# Comparing antibody Fv variants against RutC

The target is the bacterial aminoacrylate peracid reductase RutC.

Target sequence: MPKEYINPPGLSKSGYYTRILSITRPSKLIYIAGQVPSDENGKPVHVGDIRSQFIAVLDALTVQLQAAGATWDDVVFRRAYAVDVPAFVEHCVRDETFPAPWSREHPSPSTLIGVTALANPSFLIELEIAAVIGD

Starting Fv, with VH and VL each numbered sequentially: VH: QVQLVQSGAEVKKPGASVKVSCKASGYTFPIYAINWMRQAPGQGLEWMGWIHNINGKTKYADKFQGRVTFTLDTSISTAYMELSRLRSDDTAVYYCARLDFYDNSLDYWGQGTLVTVSS VL: DVVMTQSPLSLPVTLGQPASISCRSSQSLLYSDGYTFLHWYLQKPGQSPQLLIYKVSNRASGVPDRFSGSGSGTDFTLKISRVEAEDVGVYYCMQSTTLPITFGQGTKLEIK

The predicted pose of the binder on its target:
Amino acid sequence: MPKEYINPPGLSKSGYYTRILSITRPSKLIYIAGQVPSDENGKPVHVGDIRSQFIAVLDALTVQLQAAGATWDDVVFRRAYAVDVPAFVEHCVRDETFPAPWSREHPSPSTLIGVTALANPSFLIELEIAAVIGD
Amino acid sequence: QVQLVQSGAEVKKPGASVKVSCKASGYTFPIYAINWMRQAPGQGLEWMGWIHNINGKTKYADKFQGRVTFTLDTSISTAYMELSRLRSDDTAVYYCARLDFYDNSLDYWGQGTLVTVSS
Amino acid sequence: DVVMTQSPLSLPVTLGQPASISCRSSQSLLYSDGYTFLHWYLQKPGQSPQLLIYKVSNRASGVPDRFSGSGSGTDFTLKISRVEAEDVGVYYCMQSTTLPITFGQGTKLEIK
């Protein structure tokens, strides 16, 4: 399963994402629902704490990747939805005491979007991912 | 129960390298970092750096940059610390510990590995 | 680098009496969202360090309630309300608000 990471000439580069990821002859496409910081009963956790909510979301995504037979290296797209984008960038993205689990060598394409609210007002962050596995 | 088990004591000559292992067990599924500290005889604790358990990303304290390498073998849940160009003042007990990102605390520690550098 | 300074470095205490250890940082440990990543560890003789207190005042699992932590900004205190024989060892404060992670020099608590 060839993967091609492309940053076209004439467009800026970022260490956070790759502009284009092209995948040829995938065997398995994995779509994981957007994760919110909730416990096993759907109750919000770490209310008011976007950093801890982000960690809880990443832990949940790690479990779901494993259940699907995938790893963070198989992730081909990420979308982050944050109620307060500046707070998310400062406390989660730029926090050198908590490096995100995805590759810095081959980062997937990514979108970060500010939203007015998520499904529960206590959720400050939601993250969805897609993964692809070859034979 | 989380456990961190380190490799046994080592005796090295100056100029050599040492590689210490830290095997993790009892984890369910948290994202964490394995941190390395050292403690020279009769001295305090010194942070050497960390390695992320998922992506292998490292941070090294400036003092050790260029001499230390952290690696991870996820298939056996084992982190490694390799220190090169050993000097007599590298004689210390080397500890691994888990950093819990929720609290940024070192919540579980290995038993320590004595490395003796003598001429 | 954030310098962590402990006082006293040697602390002889009579069994059953209170003890207090001070830790001062060279810059504020207040993280931008209100957290303070200041922790206390006990290294008993011949053992690895053990987490006692995390984030200034939270006792780790299994730590007796005679241990308490307090402070803010640059000044922090660990208190033992009634020292017991098992409390002997070296106490370290540690900050992880800013990399590199740094430790205090240690305070050796001894009975008598």

All structures and binding outcomes here are computed predictions, not measurements.

## 1. VH I54V+Y102L

Problem: VH Ile54 rests against target Trp72 and Pro101. VH Tyr102 lies against target His46, Ser52, Ile55 and Ala56, and hydrogen-bonds to Asp59 and the Ala56 backbone. What does I54V+Y102L do?

Solution: Predicted binding is far weaker, so the starting design remains the incumbent. The mutant cannot be placed reliably on the target. Both side chains shrink and the tyrosine hydroxyl disappears, so either edit could be responsible.

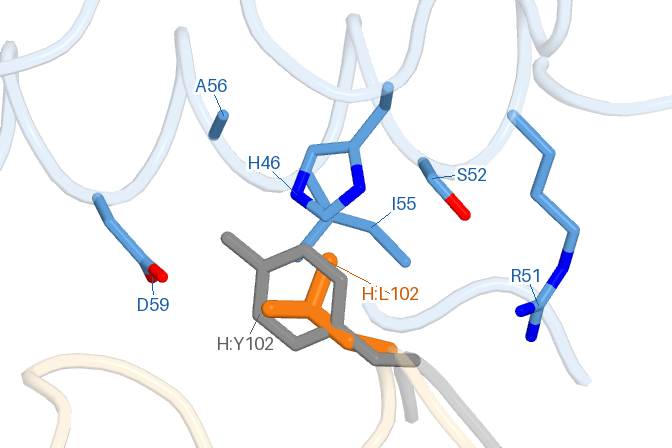
VH Y102L is shown near target His46, Ile55 and Asp59, with the old side chain gray, the new one orange and target residues blue. Dashes in these pictures mark polar contacts in a single prediction; a bond that most other predictions lack is treated as absent in the text.

## 2. VH I31Y

Problem: In CDR-H1, VH Ile31 touches target Leu58 and Pro101 while its backbone hydrogen-bonds to Asp59. How does the larger, aromatic side chain of I31Y fare?

Solution: This mutant is a much poorer predicted binder, and no dependable complex emerges. Tyrosine may be too bulky for the space between the target's helix and loop.

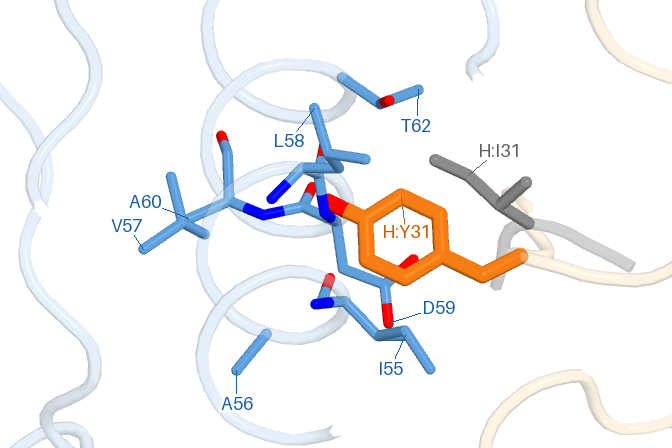
VH I31Y is laid onto the earlier design's pose, beside target Leu58, Asp59 and Thr62.

## 3. VL S32G

Problem: VL Ser32, in CDR-L1, hydrogen-bonds to target His91. What happens when S32G removes its side chain?

Solution: Predicted affinity rises, and the mutant becomes the incumbent. Glycine only grazes target His91, so the contacts do not explain the gain. Its backbone freedom may let the loop settle more comfortably.

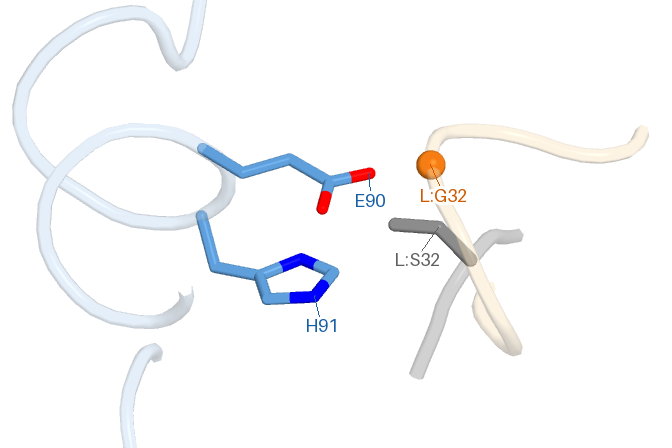
VL S32G is shown with target Glu90 and His91.

## 4. VL Y35S

Problem: VL Tyr35 hydrogen-bonds to target Asp49 and leans on Asp49, Arg51 and His91. Y35S keeps a hydroxyl on a shorter side chain. How does it compare?

Solution: The edit is predicted to be damaging and is dropped. Serine keeps no lasting contact, probably because it lacks the ring's reach. Elsewhere, VL Asp33 now sits near the like-charged target Asp49, and the VH Tyr102 backbone loses a hydrogen bond to target Arg51.

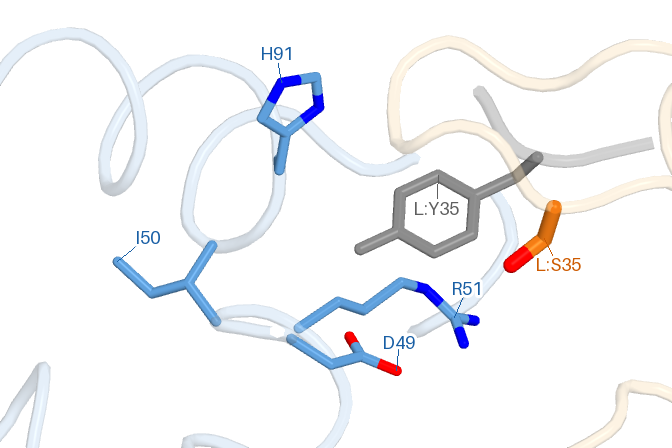
VL Y35S appears beside target Asp49, Arg51 and His91.

## 5. VH I31L + VL Y31K

Problem: In the incumbent, VH Ile31 touches target Leu58, Phe98 and Pro101. VL Tyr31 contacts target Asp95 and Thr97, with hydrogen bonds to Asp95 and the Glu96 backbone. What follows from VH I31L + VL Y31K?

Solution: Predicted binding is about the same, and the incumbent stays. VL Lys31 forms a salt bridge with target Asp95, and VL Leu99 gains contact with target Thr97. VH Leu31 keeps target Leu58 and the backbone bond to Asp59 but loses Phe98 and Pro101. A gain and a loss may be cancelling.

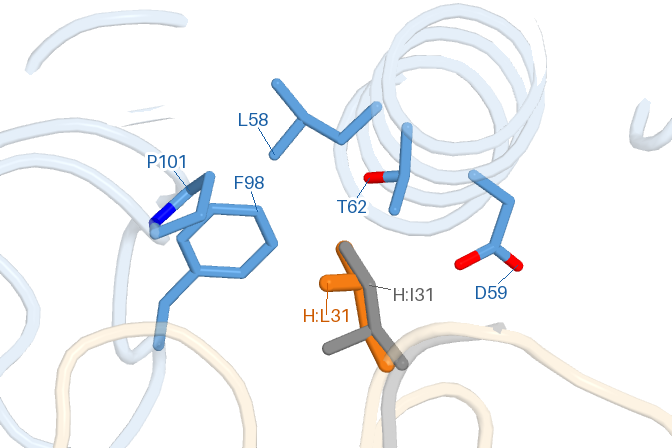
VH I31L is shown among target Leu58, Asp59, Phe98 and Pro101.

## 6. VL F37M+S96R

Problem: VL Phe37 lies against target Arg51, and VL Ser96, in CDR-L3, just brushes target Thr97. What is the effect of F37M+S96R?

Solution: Predicted affinity falls sharply, leaving the binding orientation uncertain. A long, positive arginine could crowd the interface or repel target Arg51, and methionine lacks the flat ring that met that residue. The two effects cannot be separated.

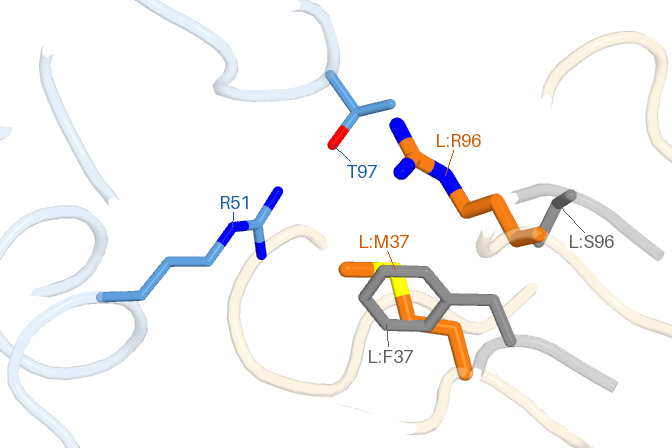
VL F37M+S96R is drawn with target Arg51 and Thr97.

## 7. VH I31V

Problem: I31V shortens VH Ile31 by one carbon where it meets target Leu58, Phe98 and Pro101. How does the design respond?

Solution: It is expected to be a far weaker binder, and no trustworthy bound arrangement is found. With both smaller valine and larger tyrosine faring badly, this site seems to demand a close match in size and shape.

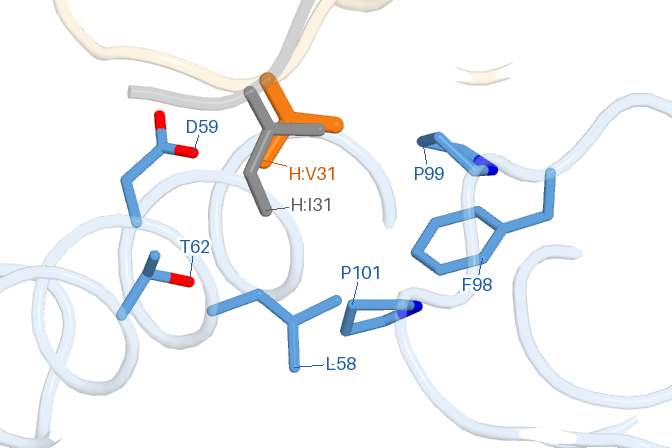
VH I31V appears with target Leu58, Phe98 and Pro101.

## 8. VH F101S+Y102I

Problem: In CDR-H3, VH Phe101 touches target Phe98 and Pro99, while VH Tyr102 covers the target helix around Ile55. Both backbones hydrogen-bond to target Arg51. What does F101S+Y102I do?

Solution: The pair is predicted to be severely damaging, and the modeled complex is too uncertain to show new contacts. Losing adjacent rings probably removes much of the loop's packing surface, though neither edit is tested alone.

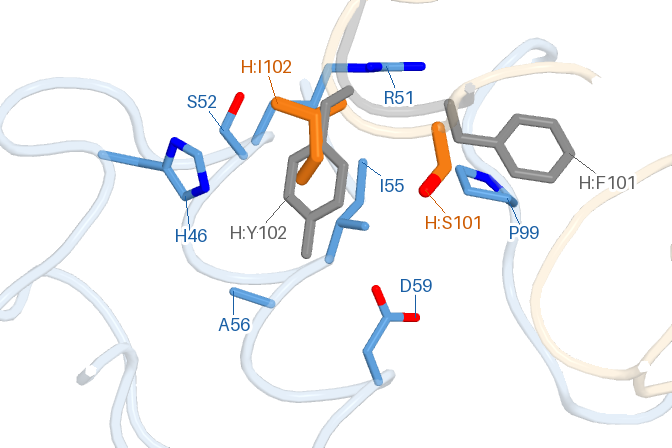
VH F101S+Y102I is shown with target Arg51, Ile55, Asp59 and Pro99.

## 9. VH I54R+Y102P

Problem: VH Ile54, in CDR-H2, meets target Trp72 and Pro101. VH Tyr102 bonds to target Arg51 through its backbone and Asp59 through its side chain. How does I54R+Y102P fare?

Solution: Predicted binding is much weaker, with no credible placement on the target. Arginine brings charge to a nonpolar patch, while proline lacks both the aromatic ring and a backbone NH. Either could account for the loss.

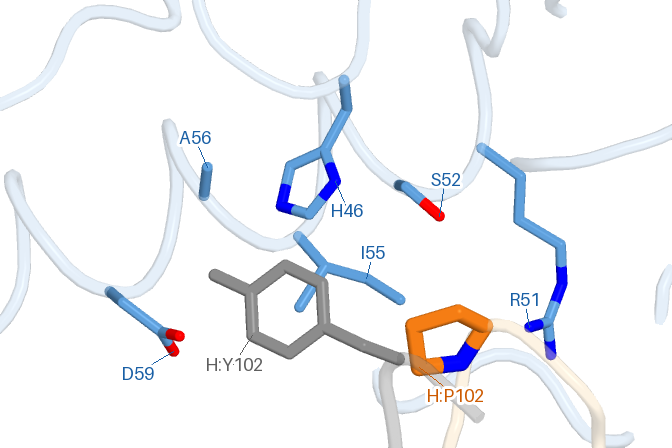
VH Y102P is drawn near target Arg51, Ser52 and Asp59.

## 10. VH I31M+N55L

Problem: VH Ile31 nestles against target Leu58, Phe98 and Pro101, whereas VH Asn55 only skims target Ala100 and Pro101 in the incumbent. What comes of I31M+N55L?

Solution: The result is a far poorer predicted binder whose contacts cannot be assigned. Unbranched methionine may fit the isoleucine site badly, but leucine also removes an amide able to bond to the target backbone.

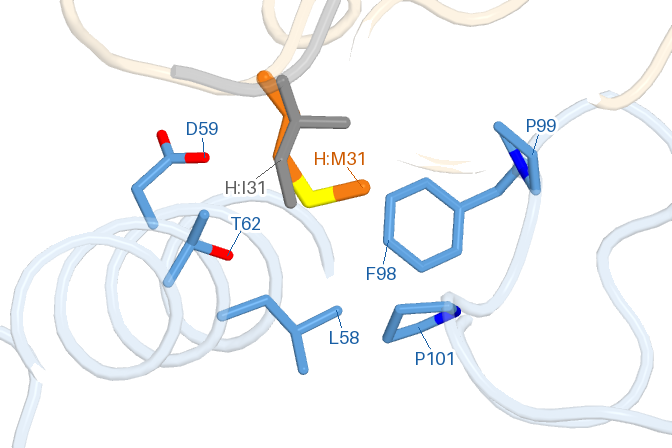
VH I31M appears beside target Leu58, Phe98 and Pro101.

## 11. VL Y31K

Problem: VL Tyr31 engages the target loop at Asp95, Glu96 and Thr97. What does Y31K do by itself?

Solution: Predicted binding is stronger, and Y31K joins VL S32G in the incumbent. The salt bridge to target Asp95 appears again, as does the contact between VL Leu99 and target Thr97. A positive charge likely suits this acidic stretch. Since mutant 5 differs only by VH I31L, that edit appears to have offset the benefit.

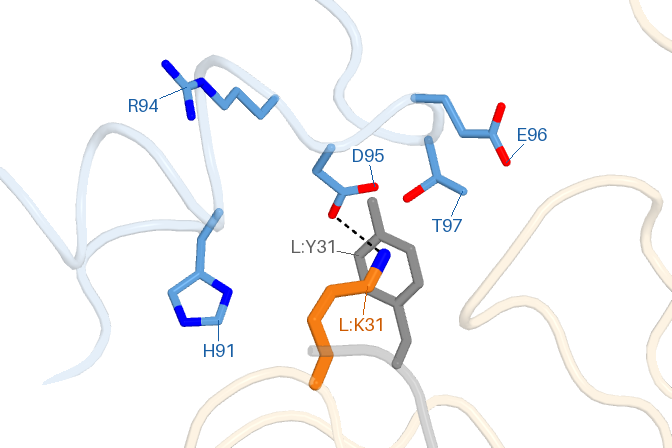
VL Y31K is shown with target Asp95, Glu96 and Thr97.

## 12. VH Y102H + VL F37E

Problem: VH Tyr102 reaches from target His46 to Asp59, and VL Phe37 rests on target Arg51. VH Y102H + VL F37E supplies a smaller ring and an acid. What is the outcome?

Solution: Predicted affinity falls steeply, and the mutant has no well-defined position on the target. Histidine may be too short for tyrosine's hydrogen bonds, and burying glutamate may cost more than any attraction to target Arg51 repays.

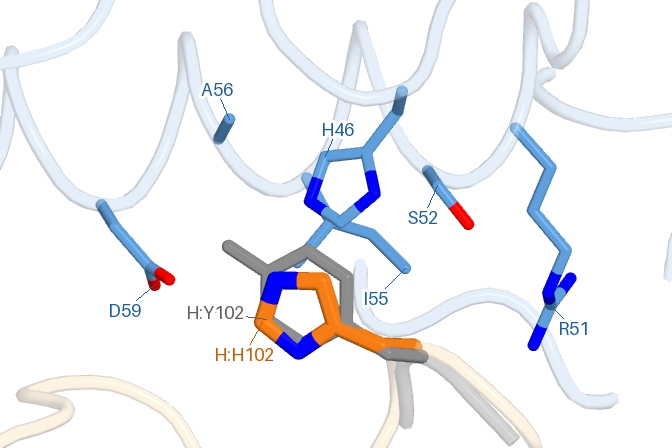
VH Y102H is drawn with target His46, Ala56 and Asp59.

## 13. VL T98L

Problem: VL Thr98, in CDR-L3, makes only glancing contact with target Glu96 and Thr97. What does the more hydrophobic T98L change?

Solution: The edit is predicted to be tolerated, with binding about level, and is not carried forward. Leucine finds no consistent partner, suggesting that this position contributes little.

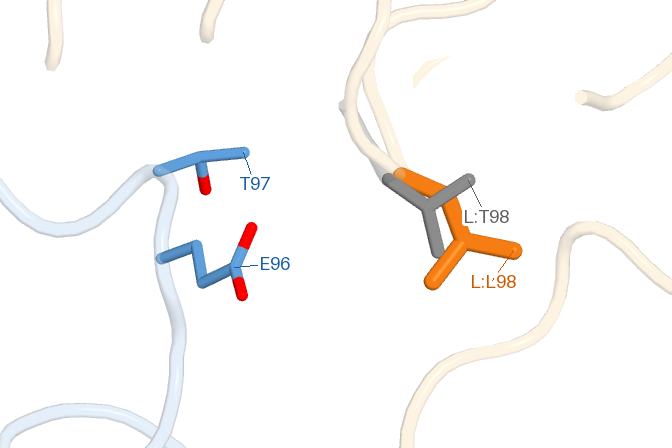
VL T98L appears near target Glu96 and Thr97.

## 14. VH F29P+N104L

Problem: VH Phe29, in CDR-H1, lightly touches target Asp59. VH Asn104, in CDR-H3, hydrogen-bonds to target Arg51 and Thr97. How does F29P+N104L compare?

Solution: This mutant is expected to be a far stronger binder and becomes the incumbent. VH Leu104 packs against target Thr97 without either hydrogen bond, VH Pro29 still only grazes target Asp59, and VL Phe37 loses its contact with target Arg51. These contacts do not readily explain so large a gain. Leucine may be cheaper to bury than an amide, or proline may favorably shape CDR-H1; neither edit can be credited alone.

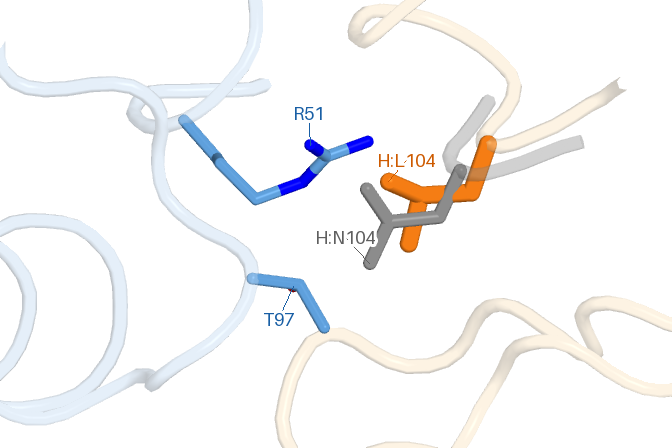
VH N104L is shown with target Arg51 and Thr97.

## 15. VH Y102N + VL L99A

Problem: VH Tyr102 retains its contacts along the target helix. VL Leu99 lies against target Glu96 and Thr97, with a backbone hydrogen bond to Glu96. What does VH Y102N + VL L99A do?

Solution: Predicted binding is far weaker. VH Asn102 keeps only the backbone bond to target Arg51, and VL Ala99 holds no stable contact. VH Trp50 also loses target Thr97, and VH Asn55 loses target Pro101 and Trp102. Shrinking both side chains seems to loosen the wider interface.

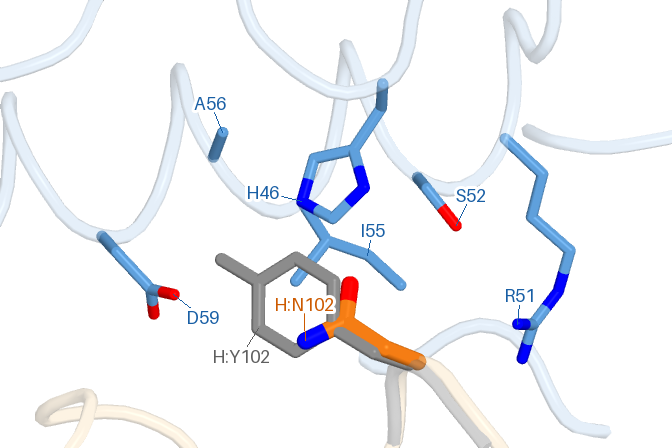
VH Y102N is drawn beside target Arg51, Ile55 and Asp59.

## 16. VH K59H

Problem: VH Lys59, in CDR-H2, just reaches target Glu96. What is the effect of K59H?

Solution: Predicted affinity is essentially unchanged, so the incumbent stays. Histidine's contact with target Glu96 is similarly faint, suggesting that lysine's charge adds little here.

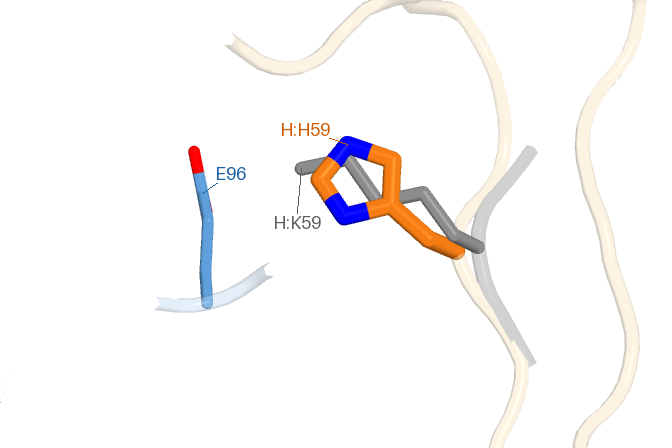
VH K59H appears with target Glu96.

## What the predictions favor

The best design of the series is mutant 14, carrying VH F29P+N104L and VL Y31K+S32G. It is a far better predicted binder than the start, with a confidently modeled interface.

Its sequence: VH: QVQLVQSGAEVKKPGASVKVSCKASGYTPPIYAINWMRQAPGQGLEWMGWIHNINGKTKYADKFQGRVTFTLDTSISTAYMELSRLRSDDTAVYYCARLDFYDLSLDYWGQGTLVTVSS VL: DVVMTQSPLSLPVTLGQPASISCRSSQSLLKGDGYTFLHWYLQKPGQSPQLLIYKVSNRASGVPDRFSGSGSGTDFTLKISRVEAEDVGVYYCMQSTTLPITFGQGTKLEIK

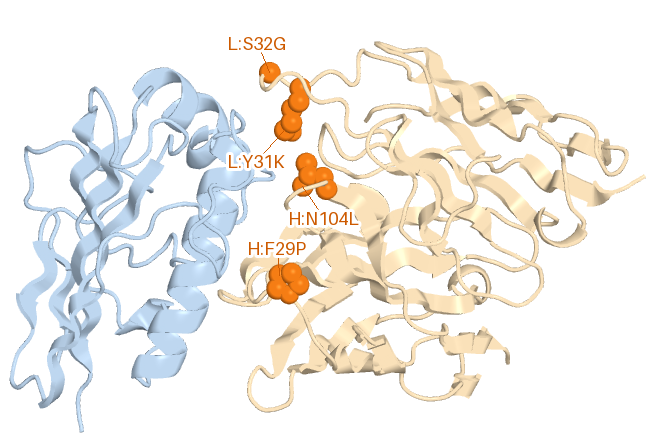
The whole final complex is shown with the target pale blue, the binder pale orange and side chains that differ from the start as orange spheres.

The predictions favor closely fitted nonpolar side chains in VH. The clearest case is VH Ile31, against target Leu58 and Pro101, where valine and tyrosine are very costly and even leucine seems inferior. VH Tyr102 offers a ring to the target helix and a hydroxyl to Asp59; every mutant replacing it fares far worse, though always alongside another edit. VH Phe101 and Ile54 cover target Pro99, Pro101 and Trp72, while VH His52 and Asn55 hydrogen-bond to the target loop's backbone. VH Pro29 and Leu104 are favored as a pair.

In VL, the predictions favor Lys31 opposite target Asp95, glycine at position 32, and the long aromatic Tyr35 beside target Asp49. VL Leu99 adds packing against target Glu96 and Thr97, while the edits tried at VL 98 and VH 59 matter little. The models argue against resizing VH Ile31, shortening VL Tyr35 and, on the evidence of paired edits, replacing the rings of VH Phe101, VH Tyr102 or VL Phe37.